A binder for this site has to cope with a surface that doesn't commit to one kind of chemistry. Oily and aromatic side chains lie on several helices, acids are scattered among them, an acidic loop runs along one edge, and two arginines sit in the middle of it all. A side chain that is comfortable beside one of these neighbours may be badly placed beside the next. The target is a DUF7674 domain-containing protein from Rhizobium, and the binder is a nanobody, which reaches it mainly through its three variable loops, CDR1, CDR2 and CDR3.

Both the structures and the effects on binding described here were computed, and no experiment has yet tested them. Whether any of these designs really binds is unknown.

The target's sequence: MSKDKTNQSSFEFDRSNMFEPLLEADPSFCGMWESFKRTYESDDDELPNYIALAELARHLVQNLETGNTNRFSAVFDVVERWHLTGDPYVKETATIGLLEDLQNTRLHRNTRPEDFLSWLQPETRIWWVKVQEFWTTGKLIR

The nanobody we started from: QVQLVESGGGLVQAGGSLRLSCAASGSISGFLIMGWYRQAPGKQRELVAAILFGGRIYYADSVKGRFTLSRDNAKNTVYLQMNSLKPEDTAVYYCNVMLDDEYWGQGTQVTVSS

This is the structural model for those sequences.
């Protein structure tokens, strides 16, 4: 008998489901997510979630700027789980797609990237620091 | 505060090539997404190619292998090299950059005759 999805080495999140818990955590992002899907869903077989994560970063920084942070604890719980239990694609996009964009000082008008620190859980904080190091060591230059 | 100016469009025969340029006035440093969209008559605007903040480049399947997106940081310019053009590539091509706001160019017409 072949196996179904009972393999315990399976990741909790992959590209196709990673946004499900995020939309539950912050329903105000649902409209942007639906617009993203309409734009990129044509006859392509993979969604470029990096683009949706750029929109999410803008959304979160805008909320930080306006004090609308009531959903941040839930959002960053999801981001922590992306880093812990996501497949390689999800882990990569959580750091390079989201955390890099949250540290983009061009997005911050009255806030700083460091203003997110109090919501970051342990694994996310490790990767946050690694992103900071990339900006400092010339990763930003290349 | 950012203005985008496209150039390089024109009329070309099928199988030919064009290079589109998008020159930015003002800083586009720290863009989240920058690239090219196109809109054919009677159709929705669609993404053609884009550079993401981390440096990854996305291409629509319809142009993959034929179009190449590149940038020249010194000139504050992005380019779309379009090879093996088909009549289906006929459209107005728009440069776009996503920063804190979203900025669009005026568009440049590309017409590919059979």
């Amino acid at each position: 008998m072949s196996k179904d999805k009972t393999n315990q080495s399976s990741f909790e999140f992959d590209r196709s489901n990673m946004f499900e818990p995020l939309l539950e955590a912050d329903p105000s992002f649902c409209g942007m997510w639906e617009s993203f899907k309409r734009t990129y869903e044509s006859d392509d077989d993979e969604l470029p979630n990096y683009i949706a994560l750029a929109e999410l970063a803008r959304h979160l920084v805008q909320n930080l700027e306006t004090g609308n942070t009531n959903r941040f604890s839930a959002v960053f719980d999801v981001v922590e789980r992306w880093h812990l239990t996501g497949d390689p694609y999800v882990k990569e996009t959580a750091t390079i797609g989201l955390l890099e964009d949250l540290q983009n000082t061009r997005l911050h008008r009255n806030t700083r990237p460091e203003d997110f620190l109090s919501w970051l859980q342990p694994e996310t904080r490790i990767w946050w620091v690694k992103v900071q190091e990339f900006w400092t060591t010339g990763k930003l230059i290349r | 505060q950012v203005q985008l100016v496209e150039s390089g469009g024109g009329l070309v025969q099928a199988g030919g090539s064009l290079r589109l340029s998008c020159a930015a006035s003002g800083s586009i440093s720290g863009f989240l997404i920058m690239g090219w969209y196109r809109q054919a008559p009677g159709k929705q605007r669609e993404l053609v190619a884009a550079i993401l903040f981390g440096g990854r480049i996305y291409y629509a399947d319809s142009v993959k292998g034929r179009f190449t997106l590149s940038r020249d940081n010194a000139k504050n310019t992005v380019y779309l090299q379009m090879n093996s053009l088909k009549p289906e590539d006929t459209a107005v091509y728009y440069c776009n950059v996503m920063l804190d706001d979203e900025y669009w160019g005026q568009g440049t017409q590309v017409t590919v005759s059979s």

Residues are numbered straight along each chain, not by an antibody scheme. In the starting model, CDR1 lay against the target's Arg106 and Asn104 and reached into a pocket lined by Ile51, Ala54 and Leu107. CDR2 covered Tyr50 and Pro48, with its Arg56 paired to the target's Glu92. CDR3 ran along Arg58 and Arg106. Each step changed one or more residues of the template, meaning the best design so far.

The first step combined three edits: isoleucine 33 to valine in CDR1, and leucine 52 to tryptophan and tyrosine 58 to phenylalanine in CDR2. Ile33 had packed against the target's Ile51 and Ala54, Leu52 against Tyr50, and Tyr58 against Pro48. Predicted affinity was far lower, and the template stayed as it was. The model gave no trustworthy placement of the new side chains, so there were no contacts to interpret. A bulky tryptophan may have fitted poorly here, but the three edits can't be separated.

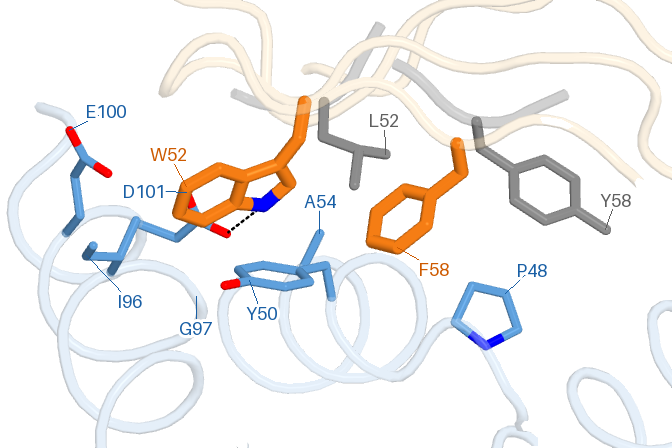
Leucine 52 to tryptophan and tyrosine 58 to phenylalanine, with the old side chains in gray, the new ones in orange and target residues, including Tyr50 and Pro48, in blue. Dashes in these pictures mark polar contacts in a single prediction; a bond that most other predictions lack is treated as absent in the text.

Next came serine 27 to threonine and leucine 32 to phenylalanine in CDR1, with phenylalanine 53 to methionine in CDR2. The backbone of Ser27 had hydrogen-bonded to the target's Arg106. Leu32 had filled the space between Ala54, Arg58, Asp101 and Leu107, and Phe53 had rested on Glu100, Asn104 and Trp135. This trio was predicted to bind much more weakly, and it was dropped. Again the modelled complex was too uncertain to read. Leu32 was closely surrounded, so a larger ring there is one suspect among three.

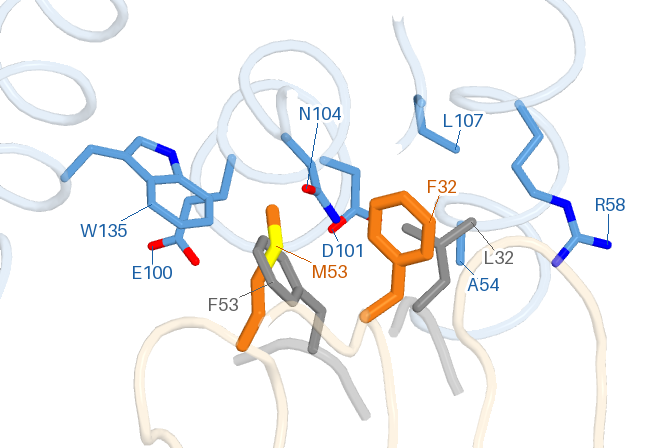
Leucine 32 to phenylalanine and phenylalanine 53 to methionine, drawn with target residues including Ala54, Arg58, Leu107 and Trp135.

The following step was a single edit in CDR3, glutamate 102 to tyrosine. The glutamate had only come near the target's Arg58, without a firm contact. The edit was expected to help, and it was carried forward. Tyr102 hydrogen-bonded to the target's Glu55 and packed against both Glu55 and Arg58. Likely reason: a neutral side chain that can hydrogen-bond suits a spot beside an acid better than a second acid does. Elsewhere, the framework residue Leu47 now touched the target's Ile51.

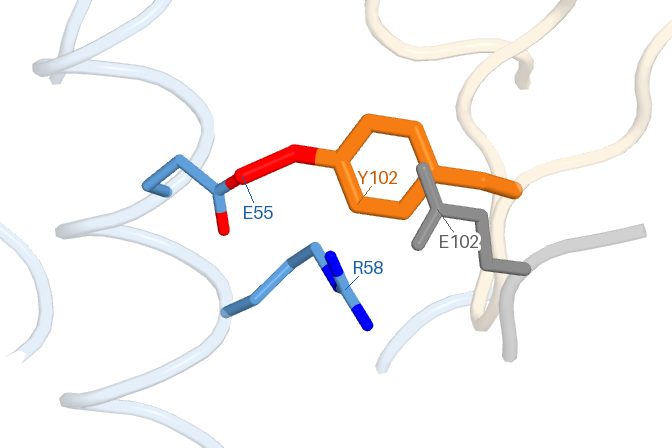
Glutamate 102 to tyrosine, beside the target's Glu55 and Arg58.

With Tyr102 in place, three edits arrived together: leucine 52 to threonine and tyrosine 58 to phenylalanine in CDR2, and leucine 99 to tyrosine in CDR3. Leu52 had packed on the target's Tyr50, Tyr58 on Pro48, and Leu99 on Arg106. Predicted affinity was higher, so all three entered the template. Thr52 made no steady contact, while Phe58 now lay on Tyr50. Tyr99 packed on Arg106 and Leu107 and hydrogen-bonded to the backbone of Arg106. The added aromatic contacts may have outweighed what was lost at position 52, though the credit belongs to the set.

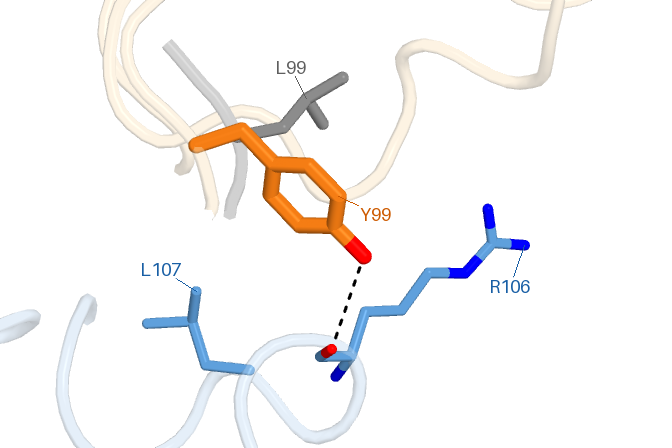
Leucine 99 to tyrosine, shown with the target's Arg106 and Leu107.

Then came one small change, threonine 52 to alanine. The threonine had no steady partner on the target, so there seemed little to lose. Yet the edit was expected to hurt badly, and Thr52 was kept. The model no longer gave a dependable pose, and the contacts don't explain why. Alanine is smaller and has no hydroxyl, but nothing in the earlier model showed that either feature mattered to the target.

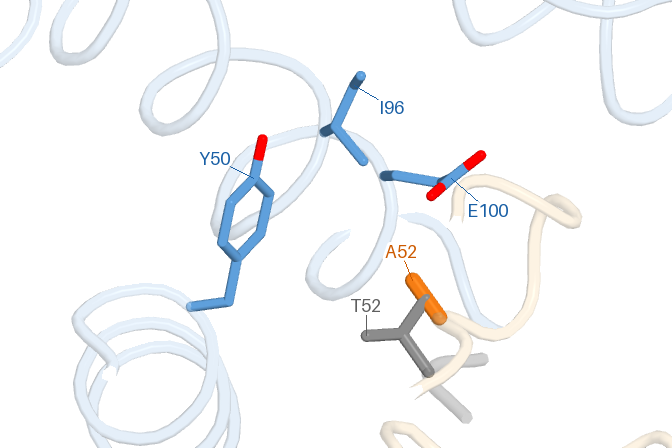
Threonine 52 to alanine, near the target's Tyr50, Ile96 and Glu100.

Position 99 came up again, this time as tyrosine 99 to glutamine. The tyrosine had packed on the target's Arg106 and Leu107 and hydrogen-bonded to the backbone of Arg106. With glutamine, the design was predicted to bind far more weakly, and the template was left alone. No reliable arrangement emerged for Gln99. A plausible reading is that a polar, uncharged chain gave up much of the nonpolar surface that had covered the arginine and its leucine neighbour.

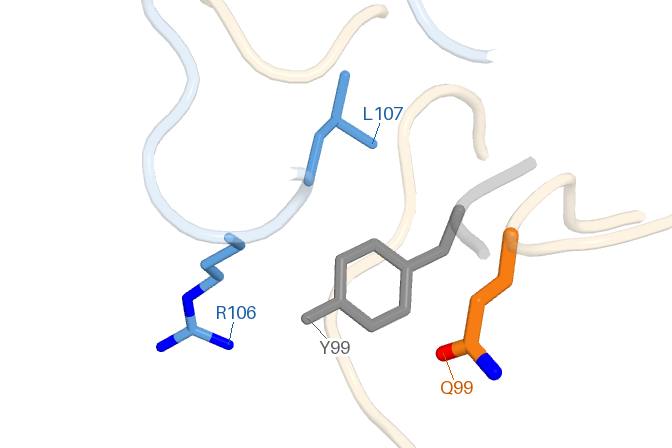
Tyrosine 99 to glutamine, beside the target's Arg106 and Leu107.

The same residue was edited once more, tyrosine 99 to leucine, which restored the side chain of the starting design. At stake were the tyrosine's packing on Arg106 and Leu107 and its hydrogen bond to the backbone of Arg106. This version was predicted to bind more tightly, and Leu99 went into the template. It packed on Arg106 alone. The backbone of Ser29 regained a hydrogen bond to Arg106, and Ile33 reached Tyr50, while Phe53 let go of Glu100 and Asn104. By count, these exchanges don't account for the gain. What can be said is that a nonpolar side chain was enough here.

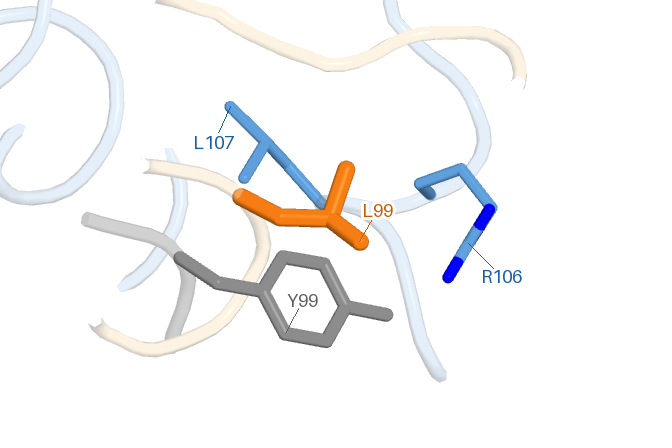
Tyrosine 99 to leucine, beside the target's Arg106 and Leu107.

Another trio followed: phenylalanine 31 to leucine and isoleucine 33 to phenylalanine in CDR1, and phenylalanine 58 to tyrosine in CDR2. Phe31 had merely come close to the target's Asn104. Ile33 had packed on Tyr50 and Ile51, and Phe58 on Pro48, Tyr50 and Ile51. The combination was expected to reduce affinity sharply, and none of it was kept. The model lost confidence in the complex. Ile33 sat snugly against the target, so a bulkier ring there may have been too much, but the set doesn't isolate it.

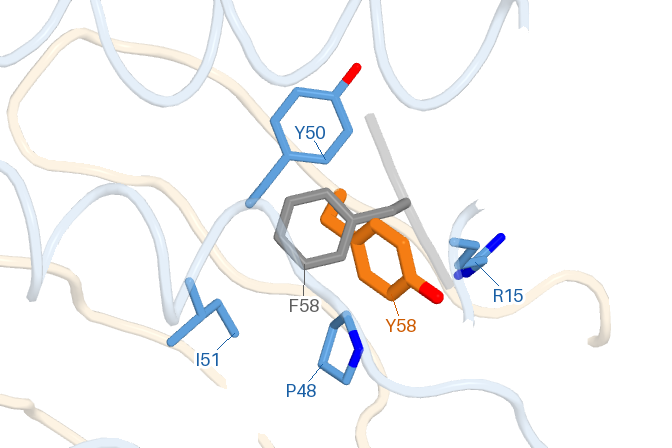
Phenylalanine 58 to tyrosine, with the target's Pro48, Tyr50 and Ile51 among the residues drawn.

Threonine 52 to leucine, phenylalanine 58 to tyrosine and methionine 98 to leucine were tested as a group. Thr52 by now packed on the target's Tyr50, Phe58 covered Pro48, Tyr50 and Ile51, and Met98 in CDR3 lay on Ala54 and Glu55. Predicted affinity fell by a large margin, and the template did not change. This time the pose could be read. Leu52 still touched Tyr50, Leu98 moved over to Arg58, and Tyr58 had no steady contact at all. Losing the packing around position 58 is a reasonable suspect, but only a suspect.

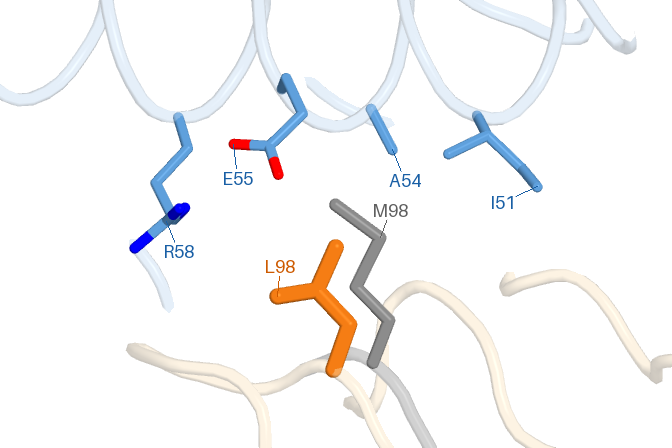
Methionine 98 to leucine, with the target's Ala54, Glu55 and Arg58 among the residues drawn.

The same methionine edit returned in different company: serine 27 to threonine, serine 29 to histidine and methionine 98 to leucine. Both serines had used their backbones to hydrogen-bond to the target's Arg106, and Met98 packed on Ala54 and Glu55. Predicted affinity was essentially unchanged, and the template stood. Thr27 and His29 kept those backbone bonds, and Leu98 again packed on Arg58. Since the CDR1 contacts came from the backbone, it makes sense that the side chains could vary.

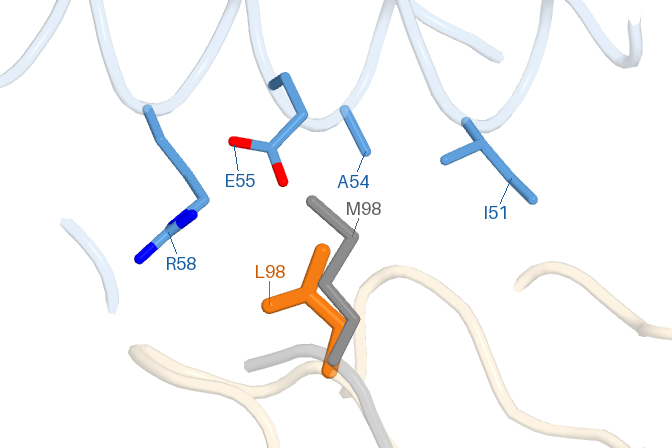
Methionine 98 to leucine, alongside the target's Ile51, Ala54, Glu55 and Arg58.

The step after that joined isoleucine 33 to valine, threonine 52 to tryptophan and phenylalanine 53 to histidine. Ile33 had packed on the target's Tyr50 and Ile51, Thr52 on Tyr50, and Phe53 on Phe134 and Trp135. Together the edits were expected to enhance affinity, and all three were carried forward. The binder shifted on the surface. Val33 kept Ile51, Trp52 spread over Tyr50 and Ile96, and His53 packed on Glu100 and hydrogen-bonded to Asp101. A broad aromatic beside nonpolar neighbours and a polar ring beside acids both make chemical sense, though the gain is shared. Notably, Val33, Trp52 and Phe58 had failed together at the outset; now they sat alongside Tyr102 and His53.

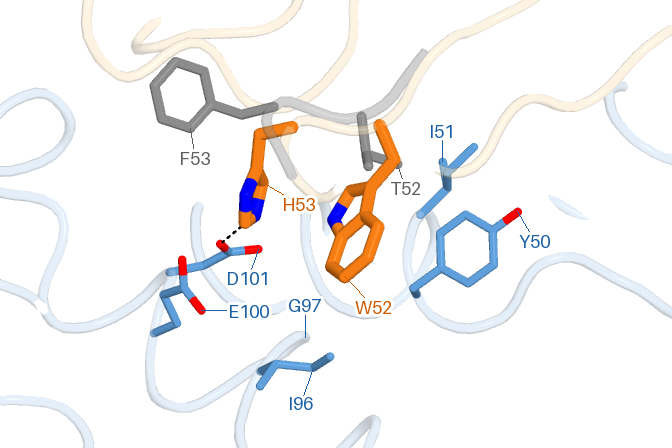
Threonine 52 to tryptophan and phenylalanine 53 to histidine, with the old binder laid onto the new pose and target residues including Tyr50, Ile96, Glu100 and Asp101.

Next, the binder's own aspartate 101, in CDR3, was changed to glutamine. It had come close to the target's Arg58 without a firm contact. The edit was predicted to make no real difference, and the aspartate stayed. Gln101 hovered near Arg58 in much the same way. Removing the negative charge cost nothing noticeable, which fits a residue that was hardly engaged.

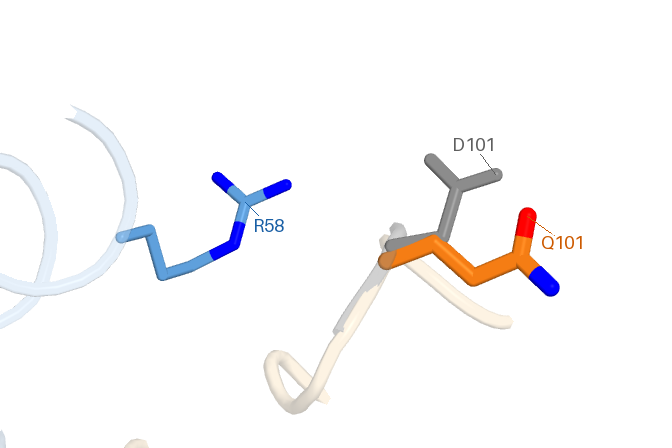
Aspartate 101 to glutamine on the binder, near the target's Arg58.

Three edits then came at once: tryptophan 52 to valine, arginine 56 to tyrosine and methionine 98 to phenylalanine. Trp52 had covered the target's Tyr50 and Ile96. Arg56 had packed on Tyr50 and formed a salt bridge with Glu92, and Met98 had touched Glu55 and Arg58. The group was predicted to bind much more weakly and was set aside. Val52 and Tyr56 each kept only Tyr50, while Phe98 added Ala54 to its contacts. The lost packing on Ile96 and the lost charge pair could both have contributed, and the gain at Phe98 did not make up for them.

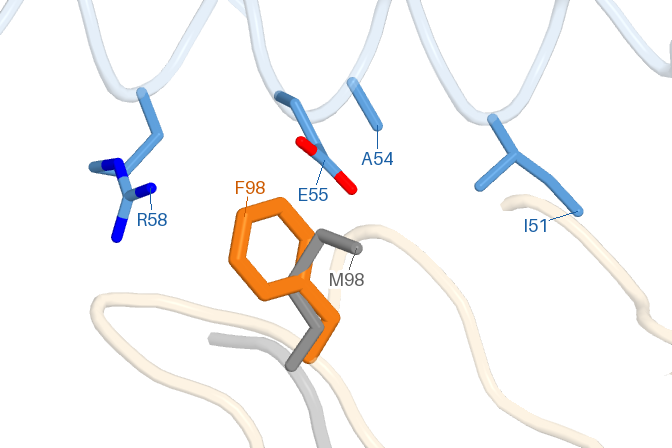
Methionine 98 to phenylalanine, with the target's Ala54, Glu55 and Arg58 among the residues drawn.

Arginine 56 was also changed on its own, to lysine. The arginine packed on the target's Tyr50 and paired with Glu92. Predicted affinity held level, so the arginine remained. Lys56 still packed on Tyr50, but the salt bridge was gone from the model. Lysine keeps the positive charge in an acidic neighbourhood, which may be why so little changed.

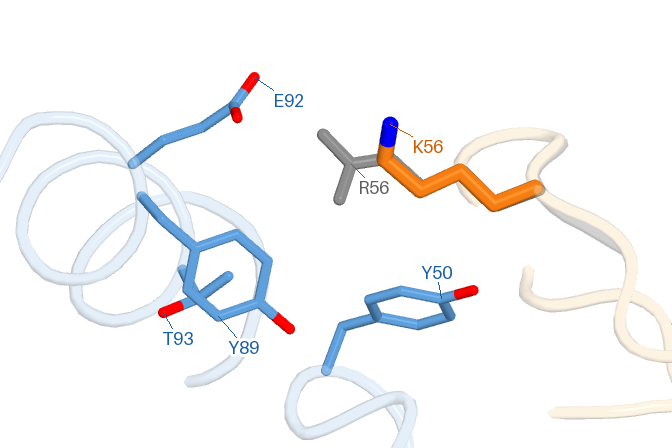
Arginine 56 to lysine, shown with the target's Tyr50, Tyr89, Glu92 and Thr93.

Alanine 50 to leucine was the next edit, at the base of CDR2. The small alanine had sat close to the target's Tyr40 and Ile51 without pressing on either. The larger side chain was expected to hurt, and Ala50 was retained. Leu50 did pack on Tyr40, but Val33 lost Ile51, Leu47 lost Thr39 and Phe58 lost Ser42. The extra bulk probably disturbed its neighbours, even though Trp52, His53 and Arg56 picked up new contacts.

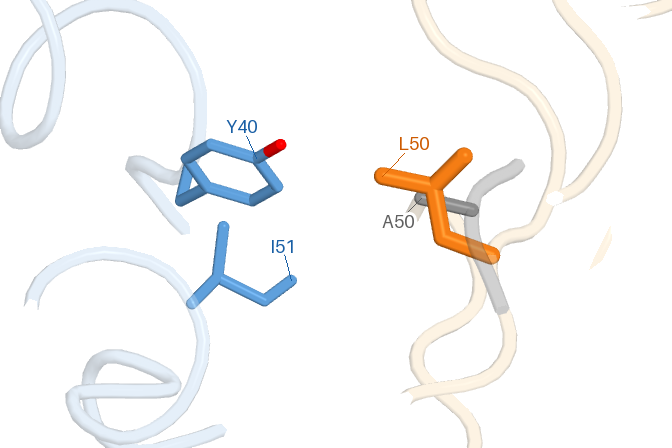
Alanine 50 to leucine, beside the target's Tyr40 and Ile51.

Back in CDR1, serine 27 was changed to glutamine. The serine's backbone held a hydrogen bond to the target's Arg106. Predicted affinity was about the same, and the serine stayed. Gln27 made the same backbone bond, and its longer side chain added no contact, which fits a position where the backbone does the work.

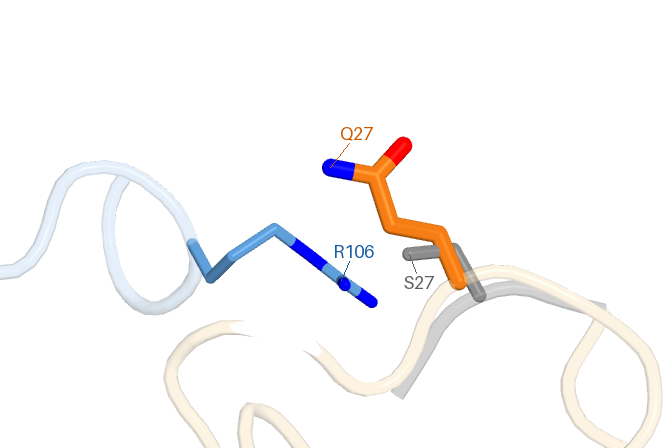
Serine 27 to glutamine, near the target's Arg106.

Phenylalanine 58 to tyrosine was then tried alone. The phenylalanine packed on the target's Tyr40, Ser42 and Pro48. The swap was predicted to be neutral, and Phe58 was kept. Tyr58 held on to Tyr40 and Pro48, lost Ser42, and hydrogen-bonded to the backbone of Tyr40. The new bond and the lost packing may roughly have cancelled.

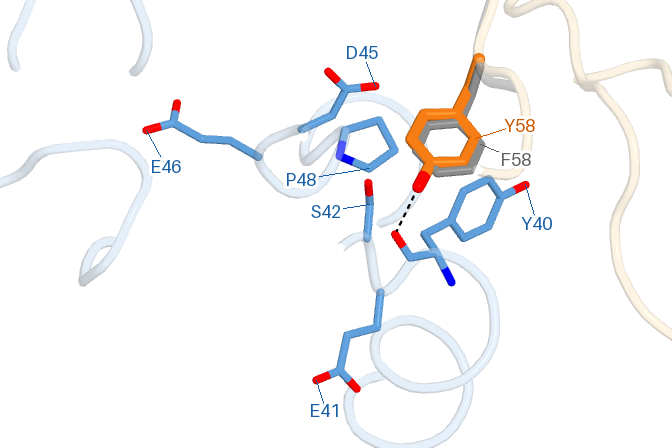
Phenylalanine 58 to tyrosine, with the target's Tyr40, Ser42 and Pro48 among the residues drawn.

That left the template from the valine 33, tryptophan 52 and histidine 53 step as the overall best, with a predicted affinity far higher than the starting design's. It differs from the start at five positions: Val33, Trp52, His53, Phe58 and Tyr102.

The best design: QVQLVESGGGLVQAGGSLRLSCAASGSISGFLVMGWYRQAPGKQRELVAAIWHGGRIFYADSVKGRFTLSRDNAKNTVYLQMNSLKPEDTAVYYCNVMLDDYYWGQGTQVTVSS

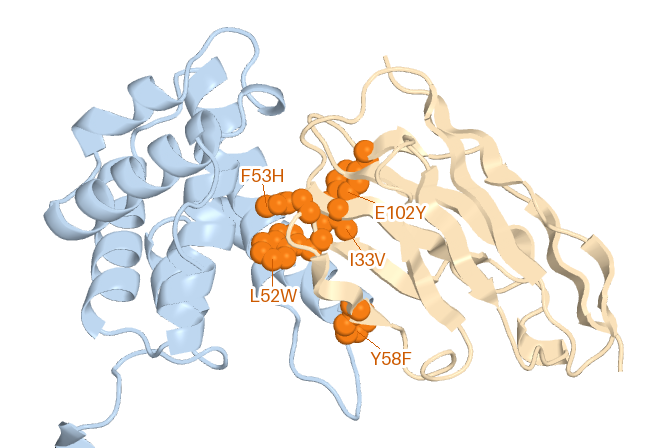
The whole final complex, with the target in pale blue, the binder in pale orange and the side chains that differ from the start as orange spheres.

So what do the predictions favor for this target? In CDR3, they favor a nonpolar side chain at position 99 against the target's Arg106: leucine came out ahead of tyrosine, and glutamine far behind. At 102 they favor tyrosine over glutamate, beside Glu55 and Arg58. Methionine at 98 is the safe choice; leucine was neutral in one set and part of a failure in another, and phenylalanine appeared only in a failed set.

In CDR2, a broad aromatic at 52 looks good over Tyr50 and Ile96, and histidine at 53 looks good near Glu100 and Asp101, but they arrived together with Val33, and tryptophan had failed in an earlier setting. Position 58 wants an aromatic ring, and in the best design phenylalanine and tyrosine did equally well. Position 56 wants a positive charge near Glu92, with arginine and lysine level. Position 50 should stay small.

In CDR1, the backbone of residues 27 and 29 meets Arg106, so those side chains are fairly free. Leucine at 32 and a modest aliphatic at 33 fit the pocket; the larger rings tried there appeared only in failed sets, which is a caution more than a proof. Above all, avoid an acid beside Glu55, added bulk at position 50 and a polar replacement at 99, and judge each edit in the company it will keep.